Engineer: A tryptophan on a target loop stands out in this site, with a nanobody's CDR3 lying against it. The target is a galectin from Diprotodontia.

Target sequence: MNQEVHLEGLSLQPGARIKVKGFIQAAAKLFRINLGKDEQNIGLHFNPRFNYIGDHNVIVCNSRKGDRWGAEQRETNFPFEDMRTVEVNFIFEGKQFRVKLPNGHEFTFPNRLEMEEINFLSVYGDFYVRRVDFE

Starting nanobody: EVQLVESGGGLVQPGRSLTLSCAASGFSVEDYDNGWYRQAPGKQRELVAAIKDVYTYYADSVKGRFTISRDNAKNSIYLQMNSLRPEDTALYYCAAIEELGSRDKTYWGQGTQVTVSS

Co-folded model of the target and the binder:
């Protein structure tokens, strides 16, 4: 059963560390972790795709401002398998987001919305959230 | 109201070409991911081609023969099918995928039949 997570009213400042731990479900197609102001204003849309609309084992990152998505940033270092518990670490650095993958690989994604803080976190898809930590 | 209307199907001989068209209304095709799917009798619907932002995808069975494109001014999606084979016989569906931060929403046309036989 997919678990939807919506956390509103956050006030995470630059330097904040966000740790999302969860279980990737059997035959997963994708999961999504969003960091932003709200559902329509997403600073980092983090979307690992196992098998989805022709994408295979690729992480697709994007931003959303209102109803418009930005340009996709694709990462081919894909350390996710179904039926595994994993942890993804995010660092809000102000001008960018830093993503630390379970295998130690890191990448960054620019803060295109120029957000001063993160107010919203959501998790969707074939991912059962076990724990969200803010440090 | 989101609508997708396919056209251009028909009966053709092996080795010939067809162009499928999908006229969209209620949304702009450039804002959605778009795909062509097909379903042969007794089989599951399969993705044939997709266009997502600047990226395209083709199933192995159609690579080099089929080309997906879109025309934003006409708000339409096309599938150029060359060197058609009997195994390409299927009902072809246009799809538009509205990406939401949460779950995507997929819109389907009613399909257009392509039959390849001598």
């Amino acid at each position: 059963m997919n678990q939807e997570v919506h956390l509103e009213g956050l006030s995470l400042q630059p330097g904040a560390r966000i740790k999302v731990k969860g279980f990737i479900q059997a035959a997963a197609k994708l999961f999504r972790i969003n960091l932003g102001k709200d559902e329509q204003n997403i600073g980092l849309h983090f979307n690992p795709r196992f098998n989805y609309i022709g994408d295979h084992n690729v992480i697709v990152c994007n931003s959303r401002k209102g109803d418009r998505w930005g340009a996709e940033q694709r990462e081919t270092n894909f350390p996710f398998e179904d039926m595994r518990t994993v942890e993804v670490n995010f660092i809000f650095e102000g001008k960018q987001f830093r993503v630390k993958l379970p295998n130690g690989h890191e990448f960054t994604f620019p803060n295109r919305l120029e957000m001063e803080e993160i107010n919203f976190l959501s998790v969707y898809g074939d991912f059962y959230v076990r724990r969200v930590d803010f440090e | 109201e989101v609508q997708l209307v396919e056209s251009g199907g028909g009966l053709v001989q092996p080795g010939r070409s067809l162009t499928l068209s999908c006229a969209a209304s209620g949304f702009s095709v450039e804002d959605y991911d778009n795909g062509w799917y097909r379903q042969a009798p007794g089989k599951q619907r399969e993705l044939v081609a997709a266009i997502k932002d600047v990226y395209t995808y083709y199933a192995d069975s159609v690579k080099g023969r089929f080309t997906i494109s879109r025309d934003n001014a006409k708000n339409s999606i096309y599938l150029q099918m060359n060197s058609l084979r009997p195994e390409d016989t299927a009902l072809y569906y246009c799809a538009a995928i509205e990406e939401l931060g949460s779950r995507d929403k997929t819109y389907w046309g009613q399909g257009t039949q392509v039959t390849v036989s001598s």

Analyst: Every structure and outcome here is computed, not measured. Numbering runs sequentially along each chain, without an antibody scheme. That tryptophan is target Trp69. Each step is compared with the parent, the best design so far.

Engineer: Binder Gly101 makes a backbone hydrogen bond to target Asn34. What does p.Gly101Pro do?

Analyst: It ranks about the same, so the parent stays. Proline keeps the bond and rests against target Ile42, Arg64 and Trp69, while binder Glu99 gains a backbone bond to Arg64. The added contacts bring no evident benefit.

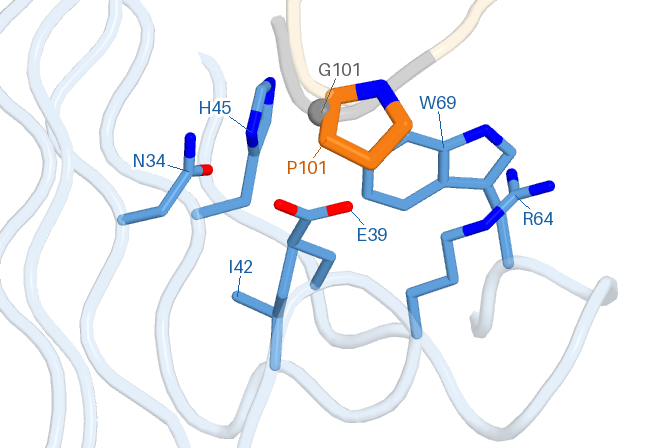
The p.Gly101Pro substitution, old residue gray and new orange, with target residues including Asn34, Ile42, Arg64 and Trp69 in blue. Each close-up shows one of several predicted models, with close polar atoms joined by dashes; a bond that most other predictions lack is treated as absent in the text.

Engineer: And p.Glu30Arg in CDR1, where the glutamate has no steady target contact?

Analyst: That ranks better and becomes the parent. Arg30 lies against target Arg68 despite their like charges. Binder Asp31 gains a salt bridge to Arg68, and binder Arg103 meets target Tyr124, so the benefit may be indirect.

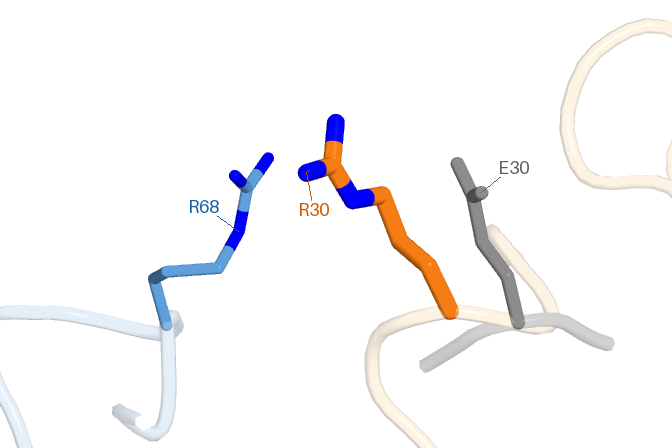
The p.Glu30Arg substitution with target Arg68.

Engineer: In CDR2, Lys52 touches target Ile53 and Asp55, bonding to the former's backbone and forming a salt bridge with the latter, near target Arg74. How does p.Lys52Trp fare?

Analyst: It is far inferior by the score. The nanobody adopts a different pose, with Trp52 against target Tyr128 and Arg130. A bulky neutral ring probably cannot replace lysine's polar contacts.

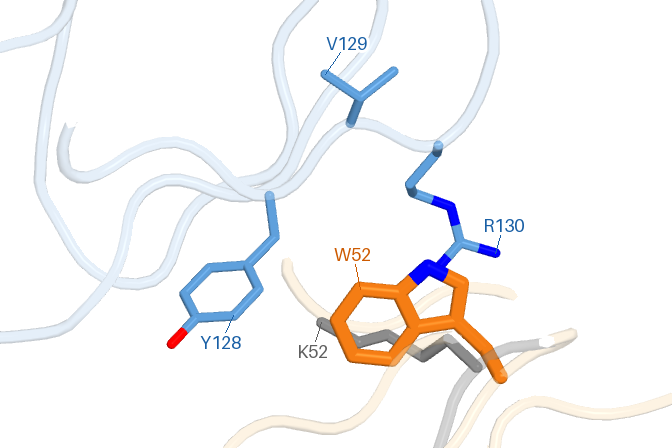
The p.Lys52Trp substitution with target Tyr128, Val129 and Arg130, the old binder overlaid on the new pose.

Engineer: What about p.Gly101Tyr, at the glycine bonded to target Asn34?

Analyst: The predicted effect is strongly negative, and no reliable pose emerges. Since proline fits here, the space may simply be too small for tyrosine.

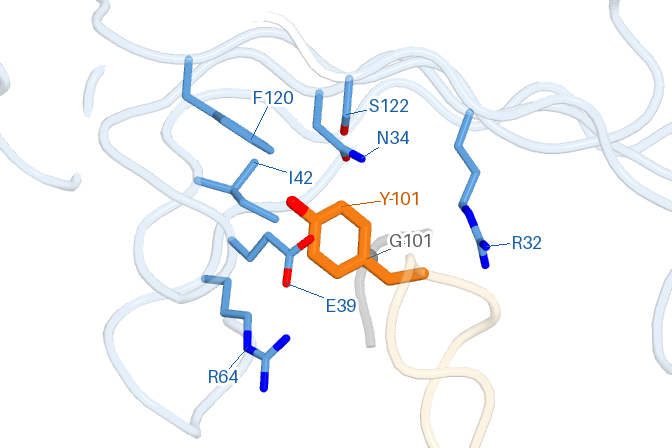
The p.Gly101Tyr substitution with target residues including Asn34, Ile42 and Arg64.

Engineer: CDR3's Arg103 leans on target Tyr124. What follows from p.Arg103Asp?

Analyst: It ranks far worse, with the binder's placement uncertain. Aspartate may be too short to reach the ring, and reversing the charge could disturb the loop.

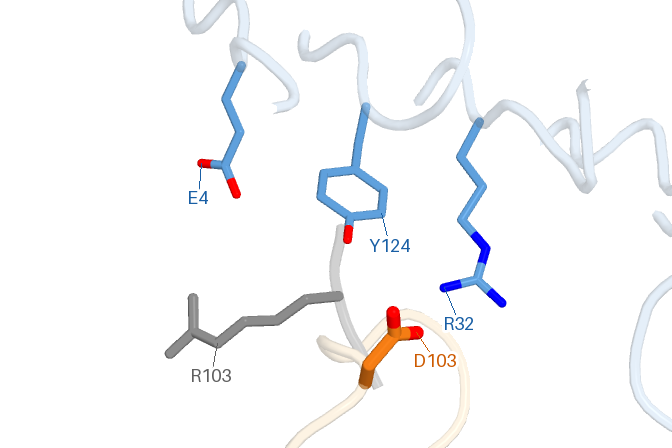
The p.Arg103Asp variant overlaid on the parent's pose, with target Glu4, Arg32 and Tyr124.

Engineer: Binder Asp104 forms a salt bridge with target Arg32 and a hydrogen bond with target Tyr52. What happens with p.Asp104Gly?

Analyst: The predicted effect is large and negative. There is no dependable pose to inspect, but glycine removes the carboxylate and probably loosens CDR3.

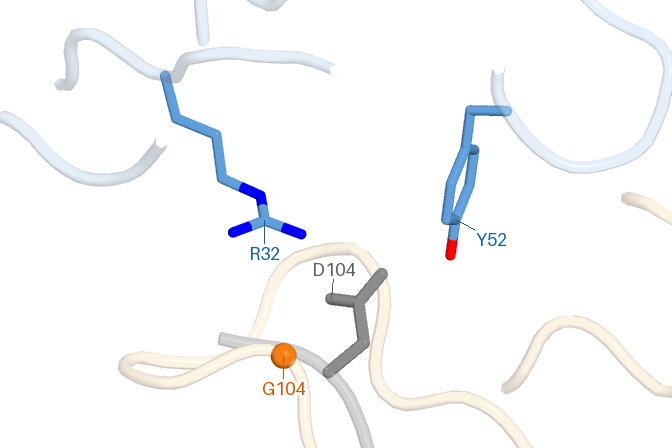
The p.Asp104Gly substitution with target Arg32 and Tyr52.

Engineer: CDR2's Asp53 touches target Glu72 and bonds to its backbone, although both are acidic. How does p.Asp53Arg compare?

Analyst: It is level by the score and is not kept. Arg53 only grazes target Trp69 and Gly70. Binder Tyr55 leaves Glu72, and binder Asp31 loses its bridge to target Arg68. Relief of charge repulsion may offset those losses.

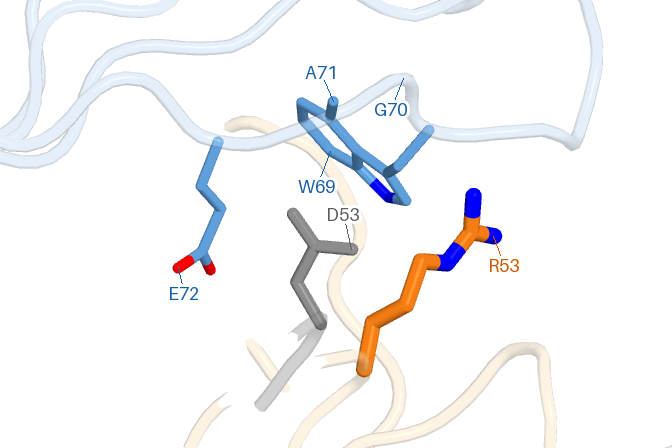
The p.Asp53Arg substitution with target Trp69, Gly70, Ala71 and Glu72.

Engineer: And p.Lys52Thr, replacing the lysine that holds target Ile53 and Asp55?

Analyst: This variant ranks far worse and cannot be placed with confidence. Threonine is short and neutral, so it presumably forfeits the salt bridge.

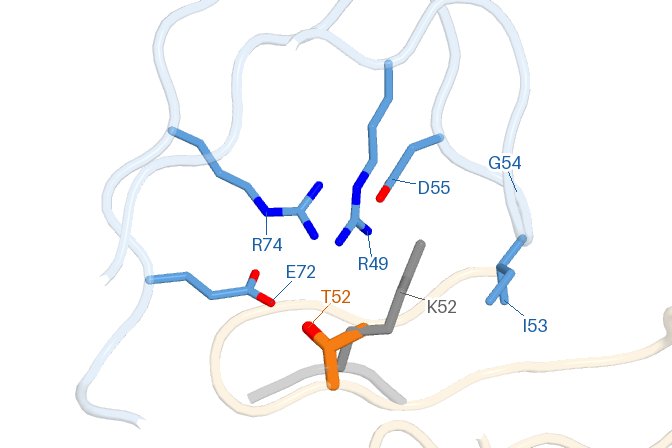
The p.Lys52Thr variant overlaid on the parent's pose, with target residues including Ile53, Asp55 and Arg74.

Engineer: What does p.Asp53His do to the binder position that bonds to target Glu72?

Analyst: The predicted effect is negative. Histidine still touches Glu72 but lacks the hydrogen bond, and binder Gly101 and Ser102 lose their backbone bonds to target Asn34 and Arg32. Arginine also gives up the Glu72 bond at no net cost, so the CDR3 losses seem the likelier cause.

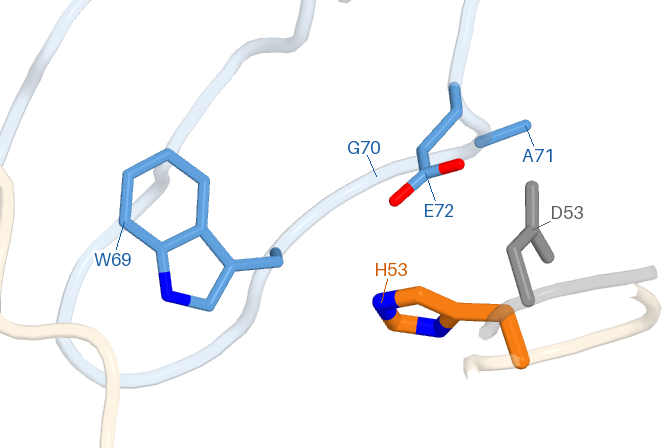
The p.Asp53His substitution with target Trp69 through Glu72.

Engineer: Ile97 in CDR3 sits against target Ile53. What about p.Ile97Trp?

Analyst: By the score it is far inferior, and no trustworthy complex results. Binder Leu47 and Lys52 also surround that isoleucine, probably leaving little room for an indole ring.

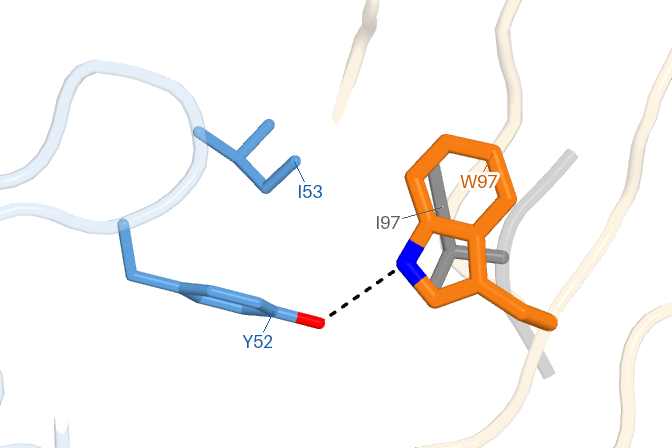
The p.Ile97Trp substitution with target Tyr52 and Ile53.

Engineer: How does p.Asp104Lys fare, given the aspartate's bonds to target Arg32 and Tyr52?

Analyst: It ranks far worse, without a settled pose. Lysine would bring a positive charge toward Arg32. Together with the glycine result, this suggests the carboxylate matters.

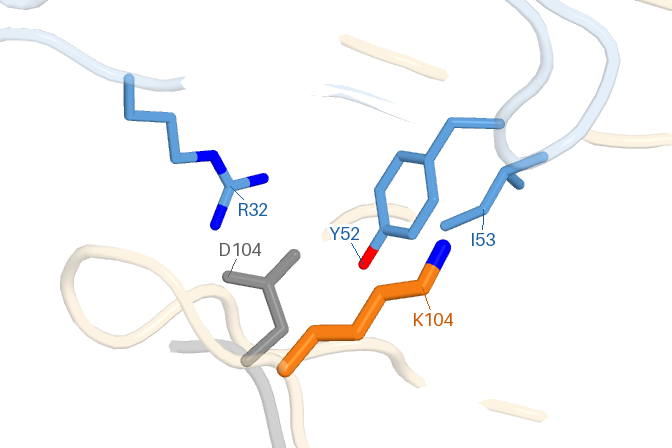
The p.Asp104Lys variant overlaid on the parent's pose, with target Arg32, Tyr52 and Ile53.

Engineer: Binder Ser102 has a backbone bond to target Arg32 and touches target Tyr124. What comes of p.Ser102Asn?

Analyst: The predicted effect is neutral, so serine stays. Asparagine keeps both contacts, plausibly because a backbone bond depends little on which small polar side chain is present.

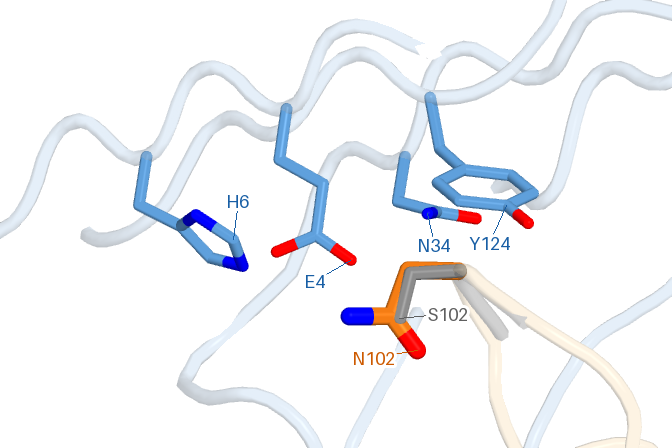
The p.Ser102Asn substitution with target Glu4, His6, Asn34 and Tyr124.

Engineer: And p.Lys52Arg, at the lysine nestled against target Ile53 and Asp55?

Analyst: It is far inferior by the score. Arginine keeps the hydrogen bond and salt bridge but loses the close packing, and lies near target Arg49 as well as Arg74. Binder Asp53 and Tyr55 also stop resting on target Glu72. Charge alone seems insufficient, and lysine's slimmer shape probably matters.

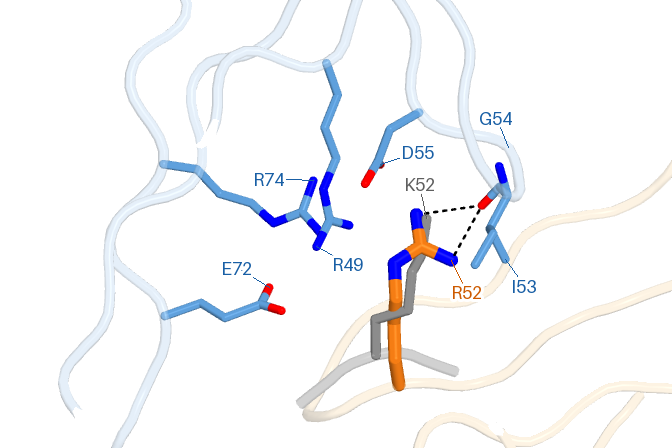
The p.Lys52Arg substitution with target residues including Arg49, Ile53, Asp55 and Arg74.

Engineer: CDR3's Glu99 forms a salt bridge with target Arg49, lies on target Trp69 with a backbone bond to it, and sits near target Glu72. What does p.Glu99Gln do?

Analyst: It ranks better and is carried forward. Glutamine keeps the Trp69 contacts but gives up the bridge. Binder Asp33 now touches and bonds to target Tyr52, and binder Ala50 meets target Ile53, while binder Ser102 and Asp104 lose their hydrogen bonds to target Arg32 and Tyr52, respectively. Removing the repulsion with Glu72 may outweigh the losses.

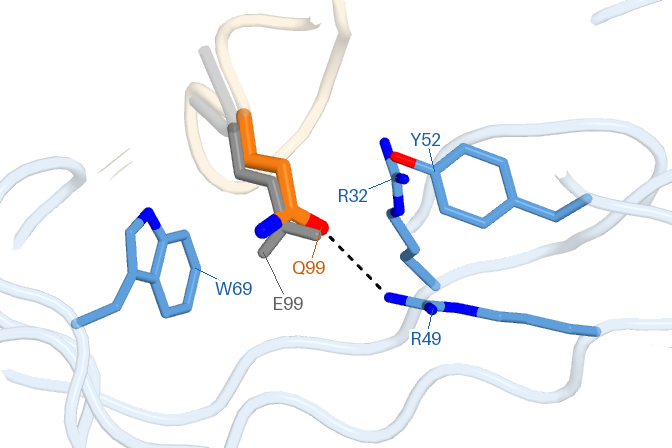
The p.Glu99Gln substitution with target Arg32, Arg49, Tyr52 and Trp69.

Engineer: In this parent, Gly101 still bonds to target Asn34. How does p.Gly101Pro compare here?

Analyst: It is superior by the score and becomes the parent. Proline again keeps that bond and fits against target Ile42, Arg64 and Trp69. Binder Gln99 gains contact with target Tyr52 and a backbone bond to Arg64, and binder Ser102 regains its bond to target Arg32. Binder Arg30, Asp33 and Ala50 lose their packing against target Arg68, Tyr52 and Ile53, respectively. Proline may steady the loop, but its benefit apparently depends on binder Arg30, Gln99 or both.

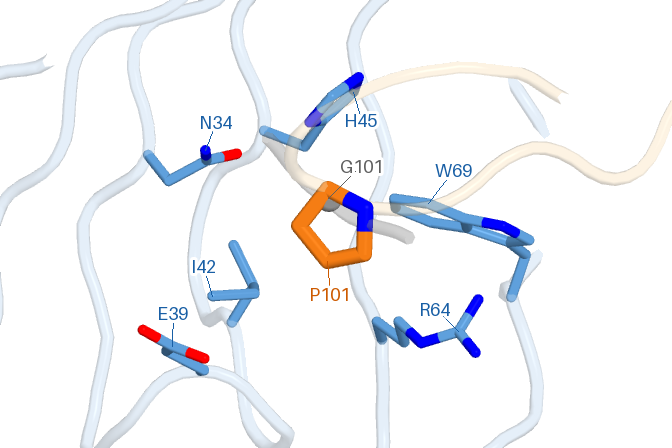
The p.Gly101Pro substitution with target residues including Asn34, Ile42, Arg64 and Trp69.

Engineer: Which design is best overall?

Analyst: The p.Glu30Arg/p.Glu99Gln/p.Gly101Pro variant, which ranks far better than the start and has a confidently predicted interface.

Its sequence: EVQLVESGGGLVQPGRSLTLSCAASGFSVRDYDNGWYRQAPGKQRELVAAIKDVYTYYADSVKGRFTISRDNAKNSIYLQMNSLRPEDTALYYCAAIEQLPSRDKTYWGQGTQVTVSS

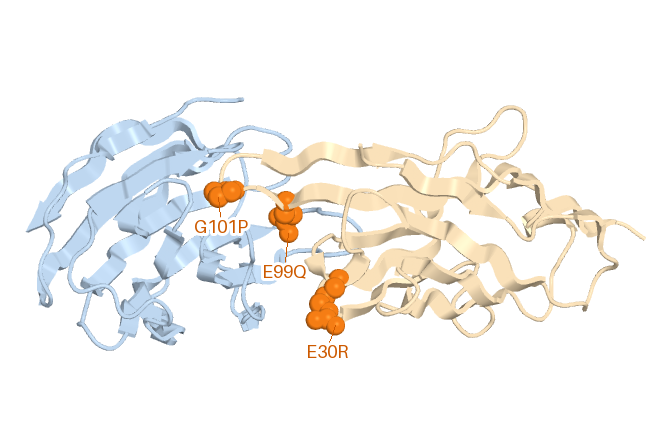
The whole final complex, target pale blue and binder pale orange, with side chains that differ from the start as orange spheres.

Engineer: What does this target want from a binder?

Analyst: The predictions favor an interface built on binder Lys52 against target Ile53 and Asp55, binder Ile97 beside that same isoleucine, and binder Asp104 paired with target Arg32. Around target Trp69, they favor neutral Gln99 and compact Pro101 in CDR3, accompanied by Arg30 in CDR1.

Elsewhere on the binder, position 102 accepts serine or asparagine, and 53 accepts aspartate or arginine more readily than histidine. The predictions disfavor large aromatics at 97 and 101, aspartate in place of Arg103, loss of the acid at 104, and replacing Lys52, even with arginine.